Designing a minibinder against a Bacillota nucleotidyltransferase domain

The target is a nucleotidyltransferase domain-containing protein from Bacillota, and the site is a largely nonpolar helical surface bordered by a loop rich in aromatic residues.

Target sequence: MYYQSLIDEFSAKCKEVFNSHLTGVYLHGSMAMNCFNAEKSDIDLIIIVENNITNSQKIKFMDDVMKLNEQGPAKGLEFSVVRRKYCHPFVYPTPFELHFSQMHVKQYKHNPIKYIENMKGKDKDLAAHFTMIWIYVNILDTFFESLFSKRIHSRECH

Starting binder, 64 residues: MTEEEIKLRILLMVMEFVEQNNPAASARLLQLLQEYEAENGGRIPTPEQVEAAYDRAIEETKGQ

Structure prediction before any mutation:
């Protein structure tokens, strides 16, 4: 897979920063669907955590990701951090703890604390990705790329 | 049709739905599929049930 060492390092940083609160790291988009194009695609990741993450964790993680992003494709890394409780039952628009894409690089470098304080809200674009994750994890187990997972759990599936 | 063929059909239906509809419709489809799971002991929905959830998701999110 293109950028495998970068993706492995990203997953390792998630484990380091979010520790026991980390529920899963999921690759989605063109890389998950085996249609990645290095010139036109970004690397899309979803991070699922059990609890709110602290501003200290957000800064630590962003600083790590800014370094990793320098090694990425031209369109860079994109990620969102979402609490597990908003995934099942799914909440729309979806509250997130943190979001980043290549368009945010200058904003973060300029004022990291202000970036973290202003990067609050609810996301409308994750719905498609969570719908695909739900199908893969719960119905079509063989077609989804998970980098680290405690399964997004259905009470009846265990 | 084998169980694997049914699962692949559902995957392709959902991929088409996500590609052709707005995010609100996708979110509603997911919520409906989760409700089905909760009500039916975690059983995989049939393609007909997925199609019904499709139609309902589109209708309920008109004018989002």
């Amino acid at each position: 897979m293109y950028y495998q060492s970068l993706i492995d390092e990203f997953s390792a940083k998630c484990k380091e920063v979010f520790n026991s609160h980390l529920t899963g790291v999921y690759l989605h988009g063109s890389m998950a669907m085996n249609c990645f194009n290095a010139e036109k695609s970004d690397i899309d990741l979803i991070i699922i955590v059990e609890n709110n993450i602290t501003n200290s964790q957000k800064i630590k993680f962003m600083d790590d990701v800014m370094k990793l992003n320098e090694q990425g494709p031209a369109k860079g890394l994109e990620f969102s951090v979402v609490r597990r409780k908003y995934c099942h039952p799914f909440v729309y628009p979806t509250p997130f703890e943190l979001h980043f894409s290549q368009m945010h690089v200058k904003q973060y470098k300029h004022n990291p604390i202000k970036y973290i304080e202003n990067m609050k809200g609810k996301d409308k674009d994750l719905a498609a990705h969570f719908t695909m994750i739900w199908i893969y994890v719960n119905i079509l187990d063989t077609f989804f790329e998970s980098l680290f997972s405690k399964r997004i759990h259905s009470r009846e599936c265990h | 049709m084998t169980e694997e063929e049914i699962k692949l059909r559902i995957l392709l239906m959902v991929m088409e739905f996500v590609e052709q509809n707005n995010p609100a419709a996708s979110a509603r489809l997911l919520q409906l599929l989760q409700e089905y799971e909760a009500e039916n002991g975690g059983r995989i929905p049939t393609p007909e049930q997925v199609e019904a959830a499709y139609d309902r998701a589109i209708e309920e999110t008109k004018g989002q």

The binder's first helix lies along target residues from Ala128 to Leu140. Its second helix meets the target's Phe130, Thr131 and Trp134 and the loop carrying His88, Phe90 and Tyr92. All structures and effects on binding here are computed, not measured, and reflect how a structure prediction model judges the interface. Each round makes one substitution in the parent, the best design so far.

What happens if Lys7, in the binder's first helix, becomes aromatic? Lys7Phe is strongly disfavored by the calculation. The lysine rests against target Ile139, presumably through its hydrocarbon stem. A ring might seem to suit that neighbor, but the variant cannot be placed reliably, so no new contacts explain the loss.

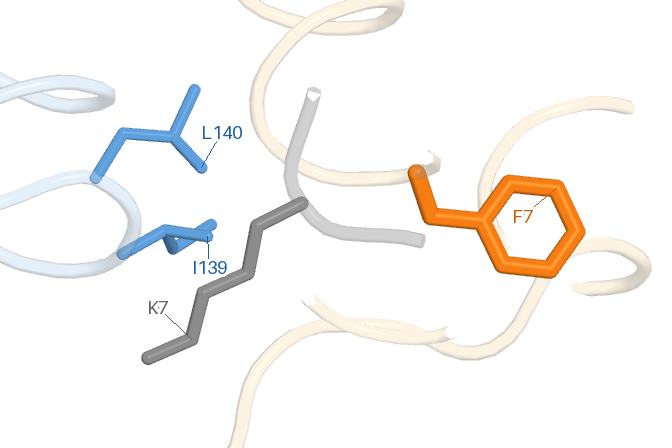
Lys7Phe laid onto the parent's pose, with the old side chain gray, the new one orange, and target Ile139 and Leu140 blue. These views use one predicted model apiece and draw its polar contacts as dashes; some don't hold up in repeat predictions, and the text doesn't count them.

Can an isomer stand in for Leu33 in the second helix? Leu33Ile ranks worse. Either side chain touches target Trp134, but binder Leu30 and Glu37 stop packing against that ring, while binder Ile44 reaches it. Branching nearer the backbone may disturb the fit of the neighbors.

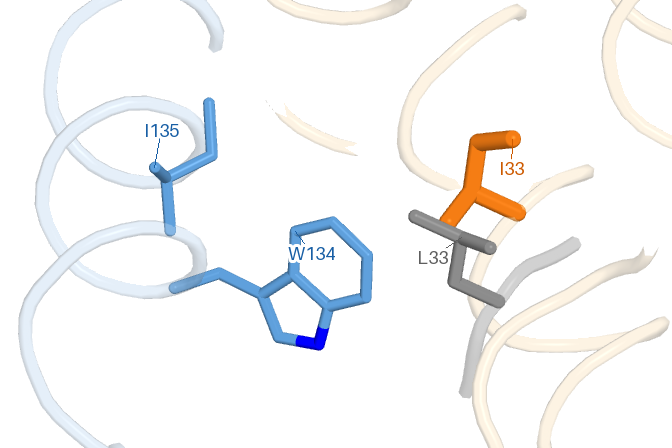
Leu33Ile beside target Trp134 and Ile135.

How does a polar residue of similar size fare at binder position 30? With Leu30Asn, computed binding goes down sharply. The leucine sits in the second helix among target Phe90, Phe130, Thr131 and Trp134. The variant has no dependable pose, but an amide is probably costly to bury in such aromatic surroundings.

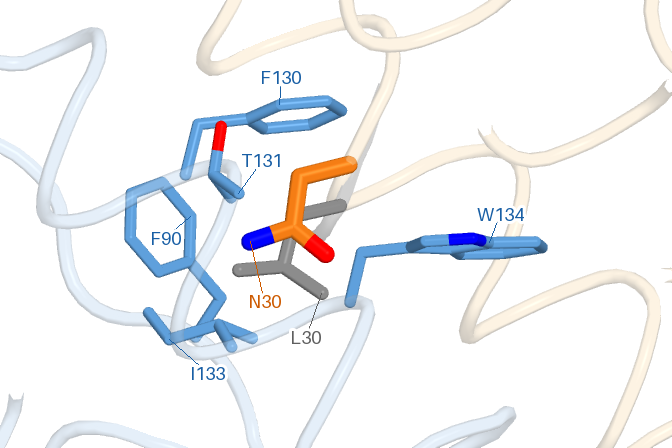
Leu30Asn with target Phe90, Phe130, Thr131 and Trp134.

And the opposite exchange, polar to nonpolar, one residue along? Gln31Met underperforms in silico. The glutamine hydrogen-bonds to the backbone of target Phe90, whereas methionine lies against Phe90 and Tyr92, and binder Leu30 loses touch with target Trp134. The new packing apparently does not repay those losses.

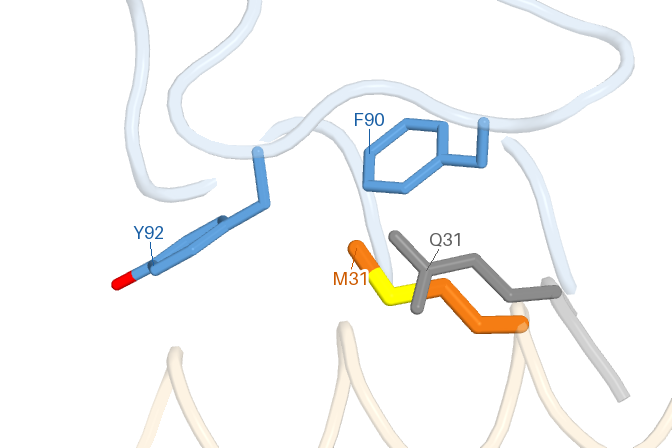
Gln31Met next to target Phe90 and Tyr92.

What does proline do in the loop just before the binder's second helix? Asn22Pro is predicted to be beneficial, and the variant becomes the parent. Neither residue keeps a contact with the target, yet binder Ile10 now reaches target Ile139, and binder Val18 reaches target Met132. Proline restricts the backbone, which may help seat the first helix.

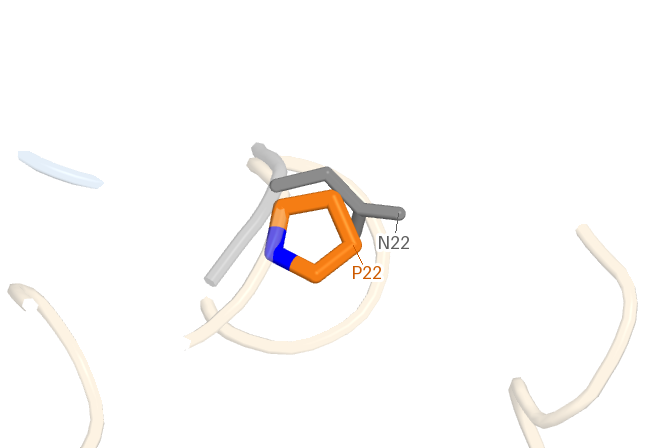
Asn22Pro, with no target residue near enough to draw.

What if Ala27, in the second helix, gives up its methyl group? Ala27Gly ranks worse. Alanine fits against target Phe90 and Tyr92, while glycine only grazes target Phe90 and Ala127. Lost packing and a more flexible helix are both plausible costs.

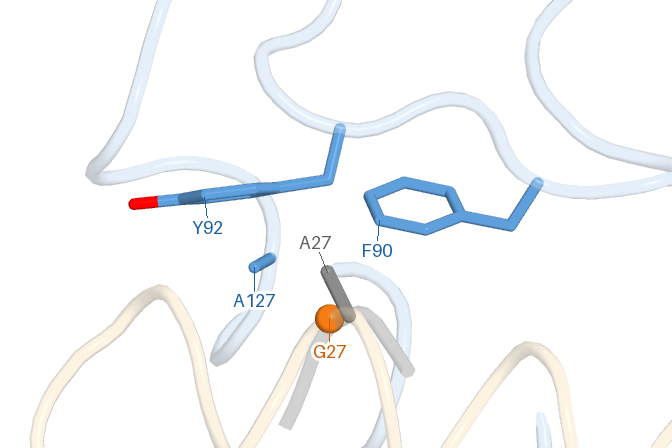
Ala27Gly among target Phe90, Tyr92 and Ala127.

Would an unbranched chain suit binder position 33? Leu33Met is disfavored by the calculation. Methionine meets target Trp134 as leucine does, and nothing else is gained or lost, so the contacts leave this result unexplained.

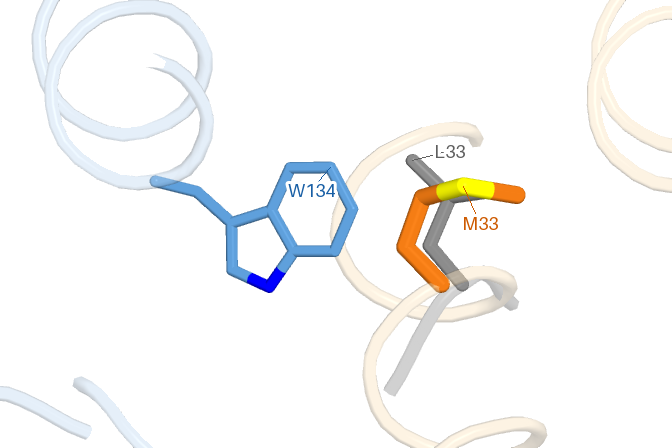
Leu33Met beside target Trp134.

Suppose binder Leu30 stays nonpolar but shrinks: what follows? Leu30Ala is predicted to be strongly deleterious. Alanine retains target Phe130 but no longer reaches Phe90, Thr131 or Trp134. Taken with the asparagine result, this suggests that the position needs both bulk and hydrophobicity.

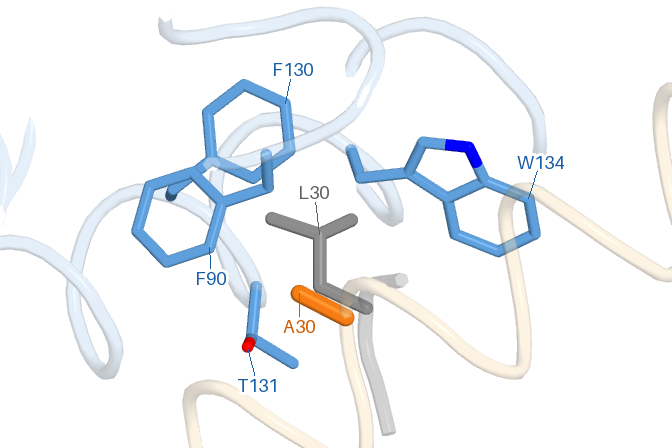
Leu30Ala with target Phe90, Phe130, Thr131 and Trp134.

How does binder position 33 respond to a positive charge? Leu33Arg ranks far worse. The parent's leucine leans on target Trp134, and although arginine can stack on tryptophan, the model finds no convincing arrangement for this complex. A long, charged chain may be hard to accommodate here.

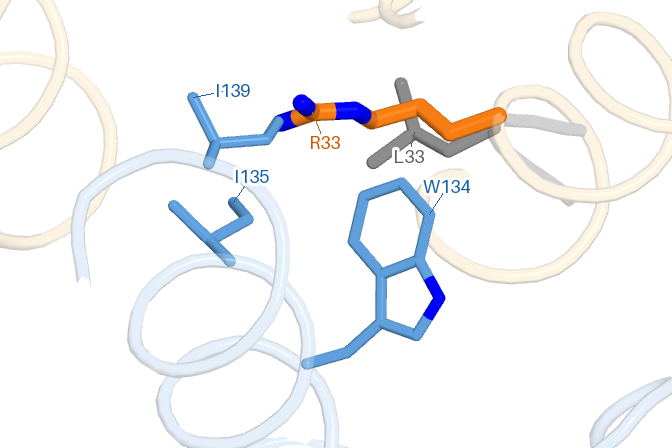
Leu33Arg with target Trp134, Ile135 and Ile139.

What about a ring at the same position? Leu33His also sends computed binding steeply down. Histidine merely brushes target Trp134 and Ile135, and binder Glu37 and Pro45 lose their packing on the tryptophan, despite new contacts from binder Lys7 and Gln34. The series suggests that nonpolar character matters most at position 33, with leucine's shape a further advantage.

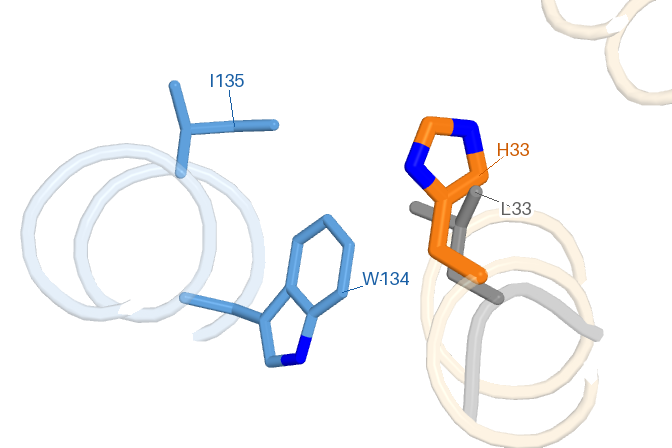
Leu33His near target Trp134 and Ile135.

Can valine replace Gln34 in the binder's second helix? Gln34Val underperforms badly in silico. Glutamine hydrogen-bonds to the backbone of target Cys87 and Phe90 and rests on His88. The variant's placement is uncertain, but valine's side chain cannot form such bonds, a likely reason for the drop.

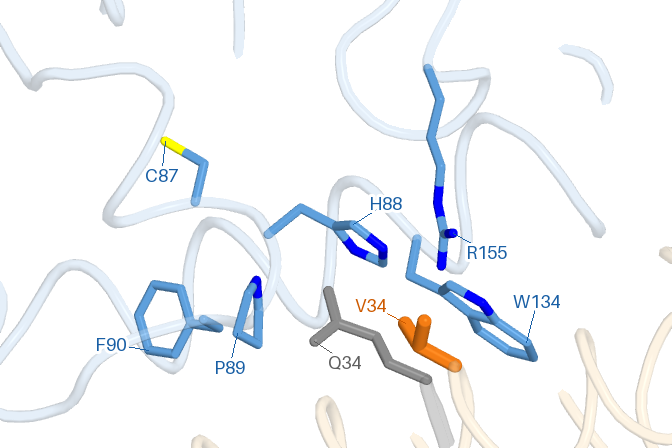
Gln34Val with target Cys87, His88, Phe90 and Trp134.

What comes of putting arginine at Val18 in the first helix? Val18Arg is strongly disfavored by the calculation. Valine nestles against target Ala128, Thr131 and Met132, and arginine keeps Ala128 and Met132 but loses Thr131. This patch seems poorly suited to a large, charged residue.

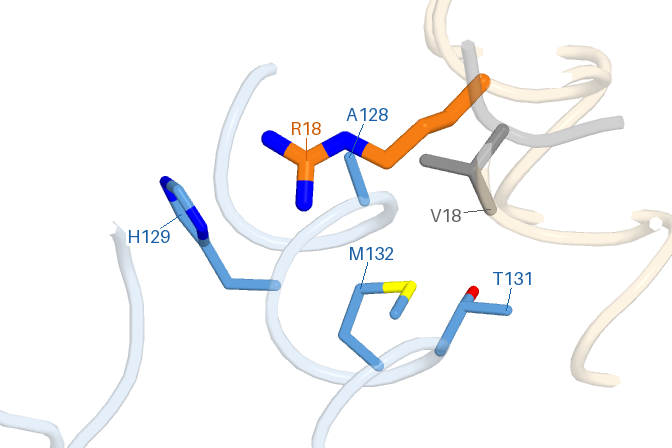
Val18Arg facing target Ala128, Thr131 and Met132.

How does methionine compare with Pro23 at the start of the second helix? Pro23Met ranks far worse. Proline touches target Tyr92, whereas methionine lies against target Asp125, Ala127 and Ala128. Proline's rigidity may help set the start of the helix, a job a flexible chain would do poorly whatever it touches.

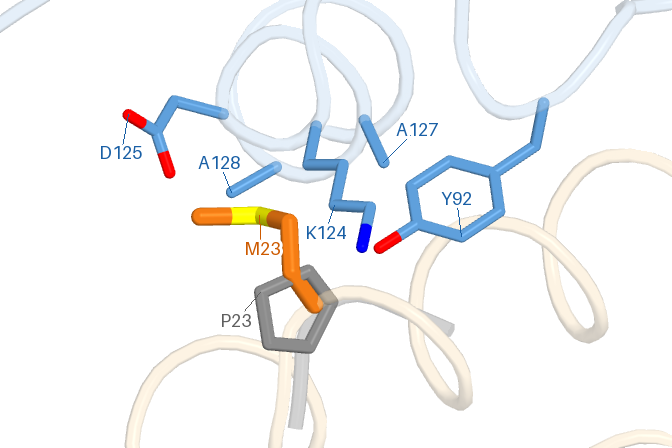
Pro23Met with target Tyr92, Asp125, Ala127 and Ala128.

Would a small polar residue serve at binder position 34? Gln34Ser is predicted to be highly deleterious. Serine only skims target His88 and Trp134, and the hydrogen bonds to the backbone of target Cys87 and Phe90 disappear. As with valine, the side chain probably lacks the combination of reach and bonding groups that glutamine offers.

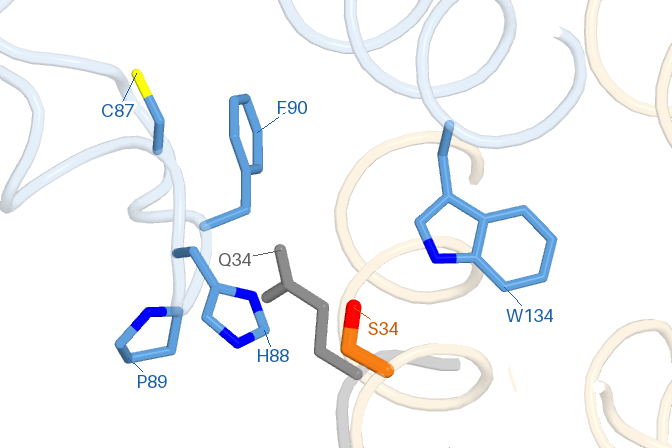
Gln34Ser with target Cys87, His88, Phe90 and Trp134.

What is the effect of trimming Leu11 in the first helix? With Leu11Ala, computed binding goes up, and the substitution joins Pro22 in the parent. Leucine at this stage contacts target Ile135 and Leu140. Alanine keeps only Leu140, while binder Ile44 gains a contact with target Ile139. A smaller residue that favors helices may let the surrounding surfaces settle together.

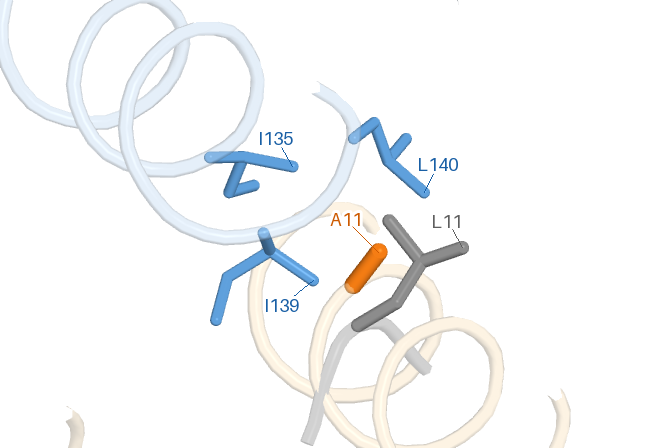
Leu11Ala near target Ile135, Ile139 and Leu140.

And of enlarging Ala24, early in the second helix? Ala24Ile outperforms the parent in silico and is carried forward. Both residues lie against target Tyr92, but isoleucine offers the ring more nonpolar surface. That may outweigh the contacts that lapse, between binder Pro23, Ser26 and Leu30 and target Tyr92, Ala127 and Thr131, respectively.

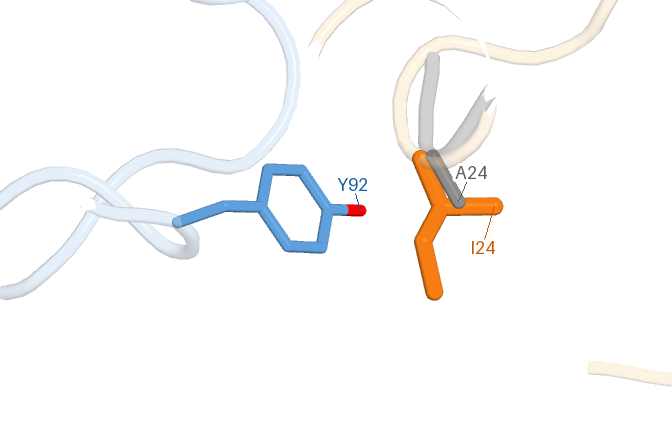
Ala24Ile beside target Tyr92.

What if Gly42, in a binder loop, acquires a side chain? Gly42Gln ranks worse. Neither residue engages the target steadily. Elsewhere, binder Ile10 loses target Trp134 and binder Leu30 regains target Thr131. These shifts give no clear explanation, though the loop may rely on glycine's backbone freedom.

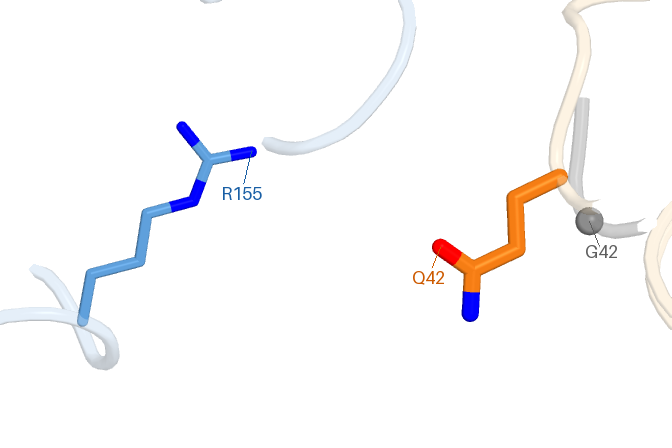
Gly42Gln with target Arg155.

How does one extra carbon affect binder position 18? Val18Ile is heavily disfavored by the calculation. Isoleucine touches target Ala128, Thr131 and Met132 just as valine does, so the contacts do not account for the drop. Since arginine also fares poorly, a tight limit on size is a reasonable inference.

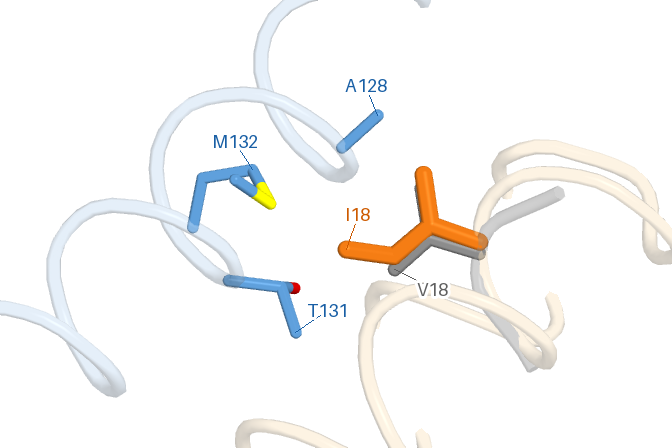
Val18Ile facing target Ala128, Thr131 and Met132.

What does arginine do in place of the binder's loop residue Pro45? Pro45Arg lowers computed binding greatly. Proline sits against target Trp134, while arginine finds no lasting partner. Binder Ile44 picks up the tryptophan, but binder Met15 loses target Met33. Proline probably contributes both a compact packing surface and the shape of the loop.

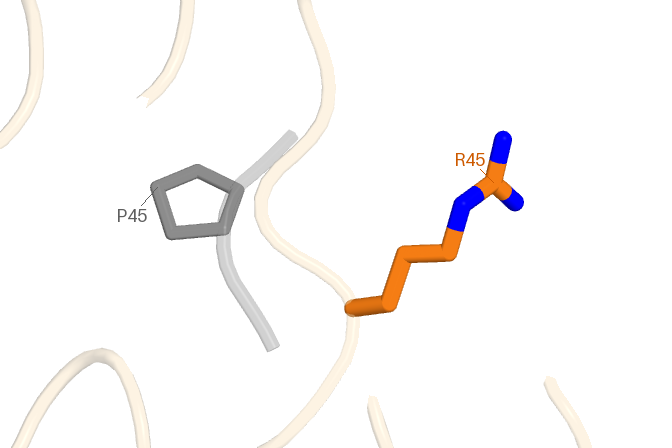
Pro45Arg, with the parent laid onto the new pose and no target residue near enough to draw.

The best design overall combines Asn22Pro, Leu11Ala and Ala24Ile. It ranks far better than the starting binder, and its interface is predicted with confidence.

Final binder: MTEEEIKLRIALMVMEFVEQNPPIASARLLQLLQEYEAENGGRIPTPEQVEAAYDRAIEETKGQ

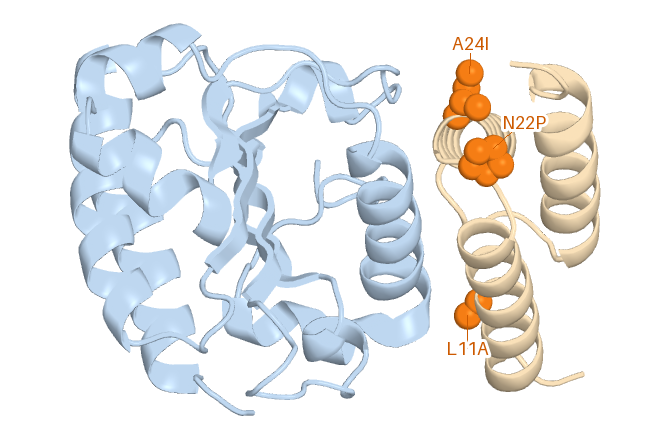
The final complex, with the target pale blue, the binder pale orange, and the side chains from Leu11Ala, Asn22Pro and Ala24Ile as orange spheres.

So what does this target want from a binder? The predictions favor a second helix with Leu30 filling the space among target Phe90, Phe130 and Trp134, and Leu33 against that tryptophan. Smaller or polar residues at 30, and polar or charged ones at 33, are strongly disfavored, and even isoleucine and methionine fall short at 33. Along the target's loop, the predictions favor binder Gln31 and Gln34 for their hydrogen bonds to its backbone, with binder Ala27 and the larger Ile24 against its aromatic rings. Binder Ser26 and Glu37 add modelled hydrogen bonds to target Thr131 and Trp134, though neither position is tested.

On the binder's first helix, the calculation prefers compact side chains, alanine at 11 (beside target Ile139 in the final model) and valine at 18, and it prefers lysine to phenylalanine at 7. In and around the binder's loops, it favors proline at 22, 23 and 45 and glycine at 42, even where they have no steady contact with the target. The changes to avoid, by these predictions, are enlarging Val18, shortening Gln34, exchanging either glutamine for a nonpolar residue, and replacing the residues that appear to shape the turns.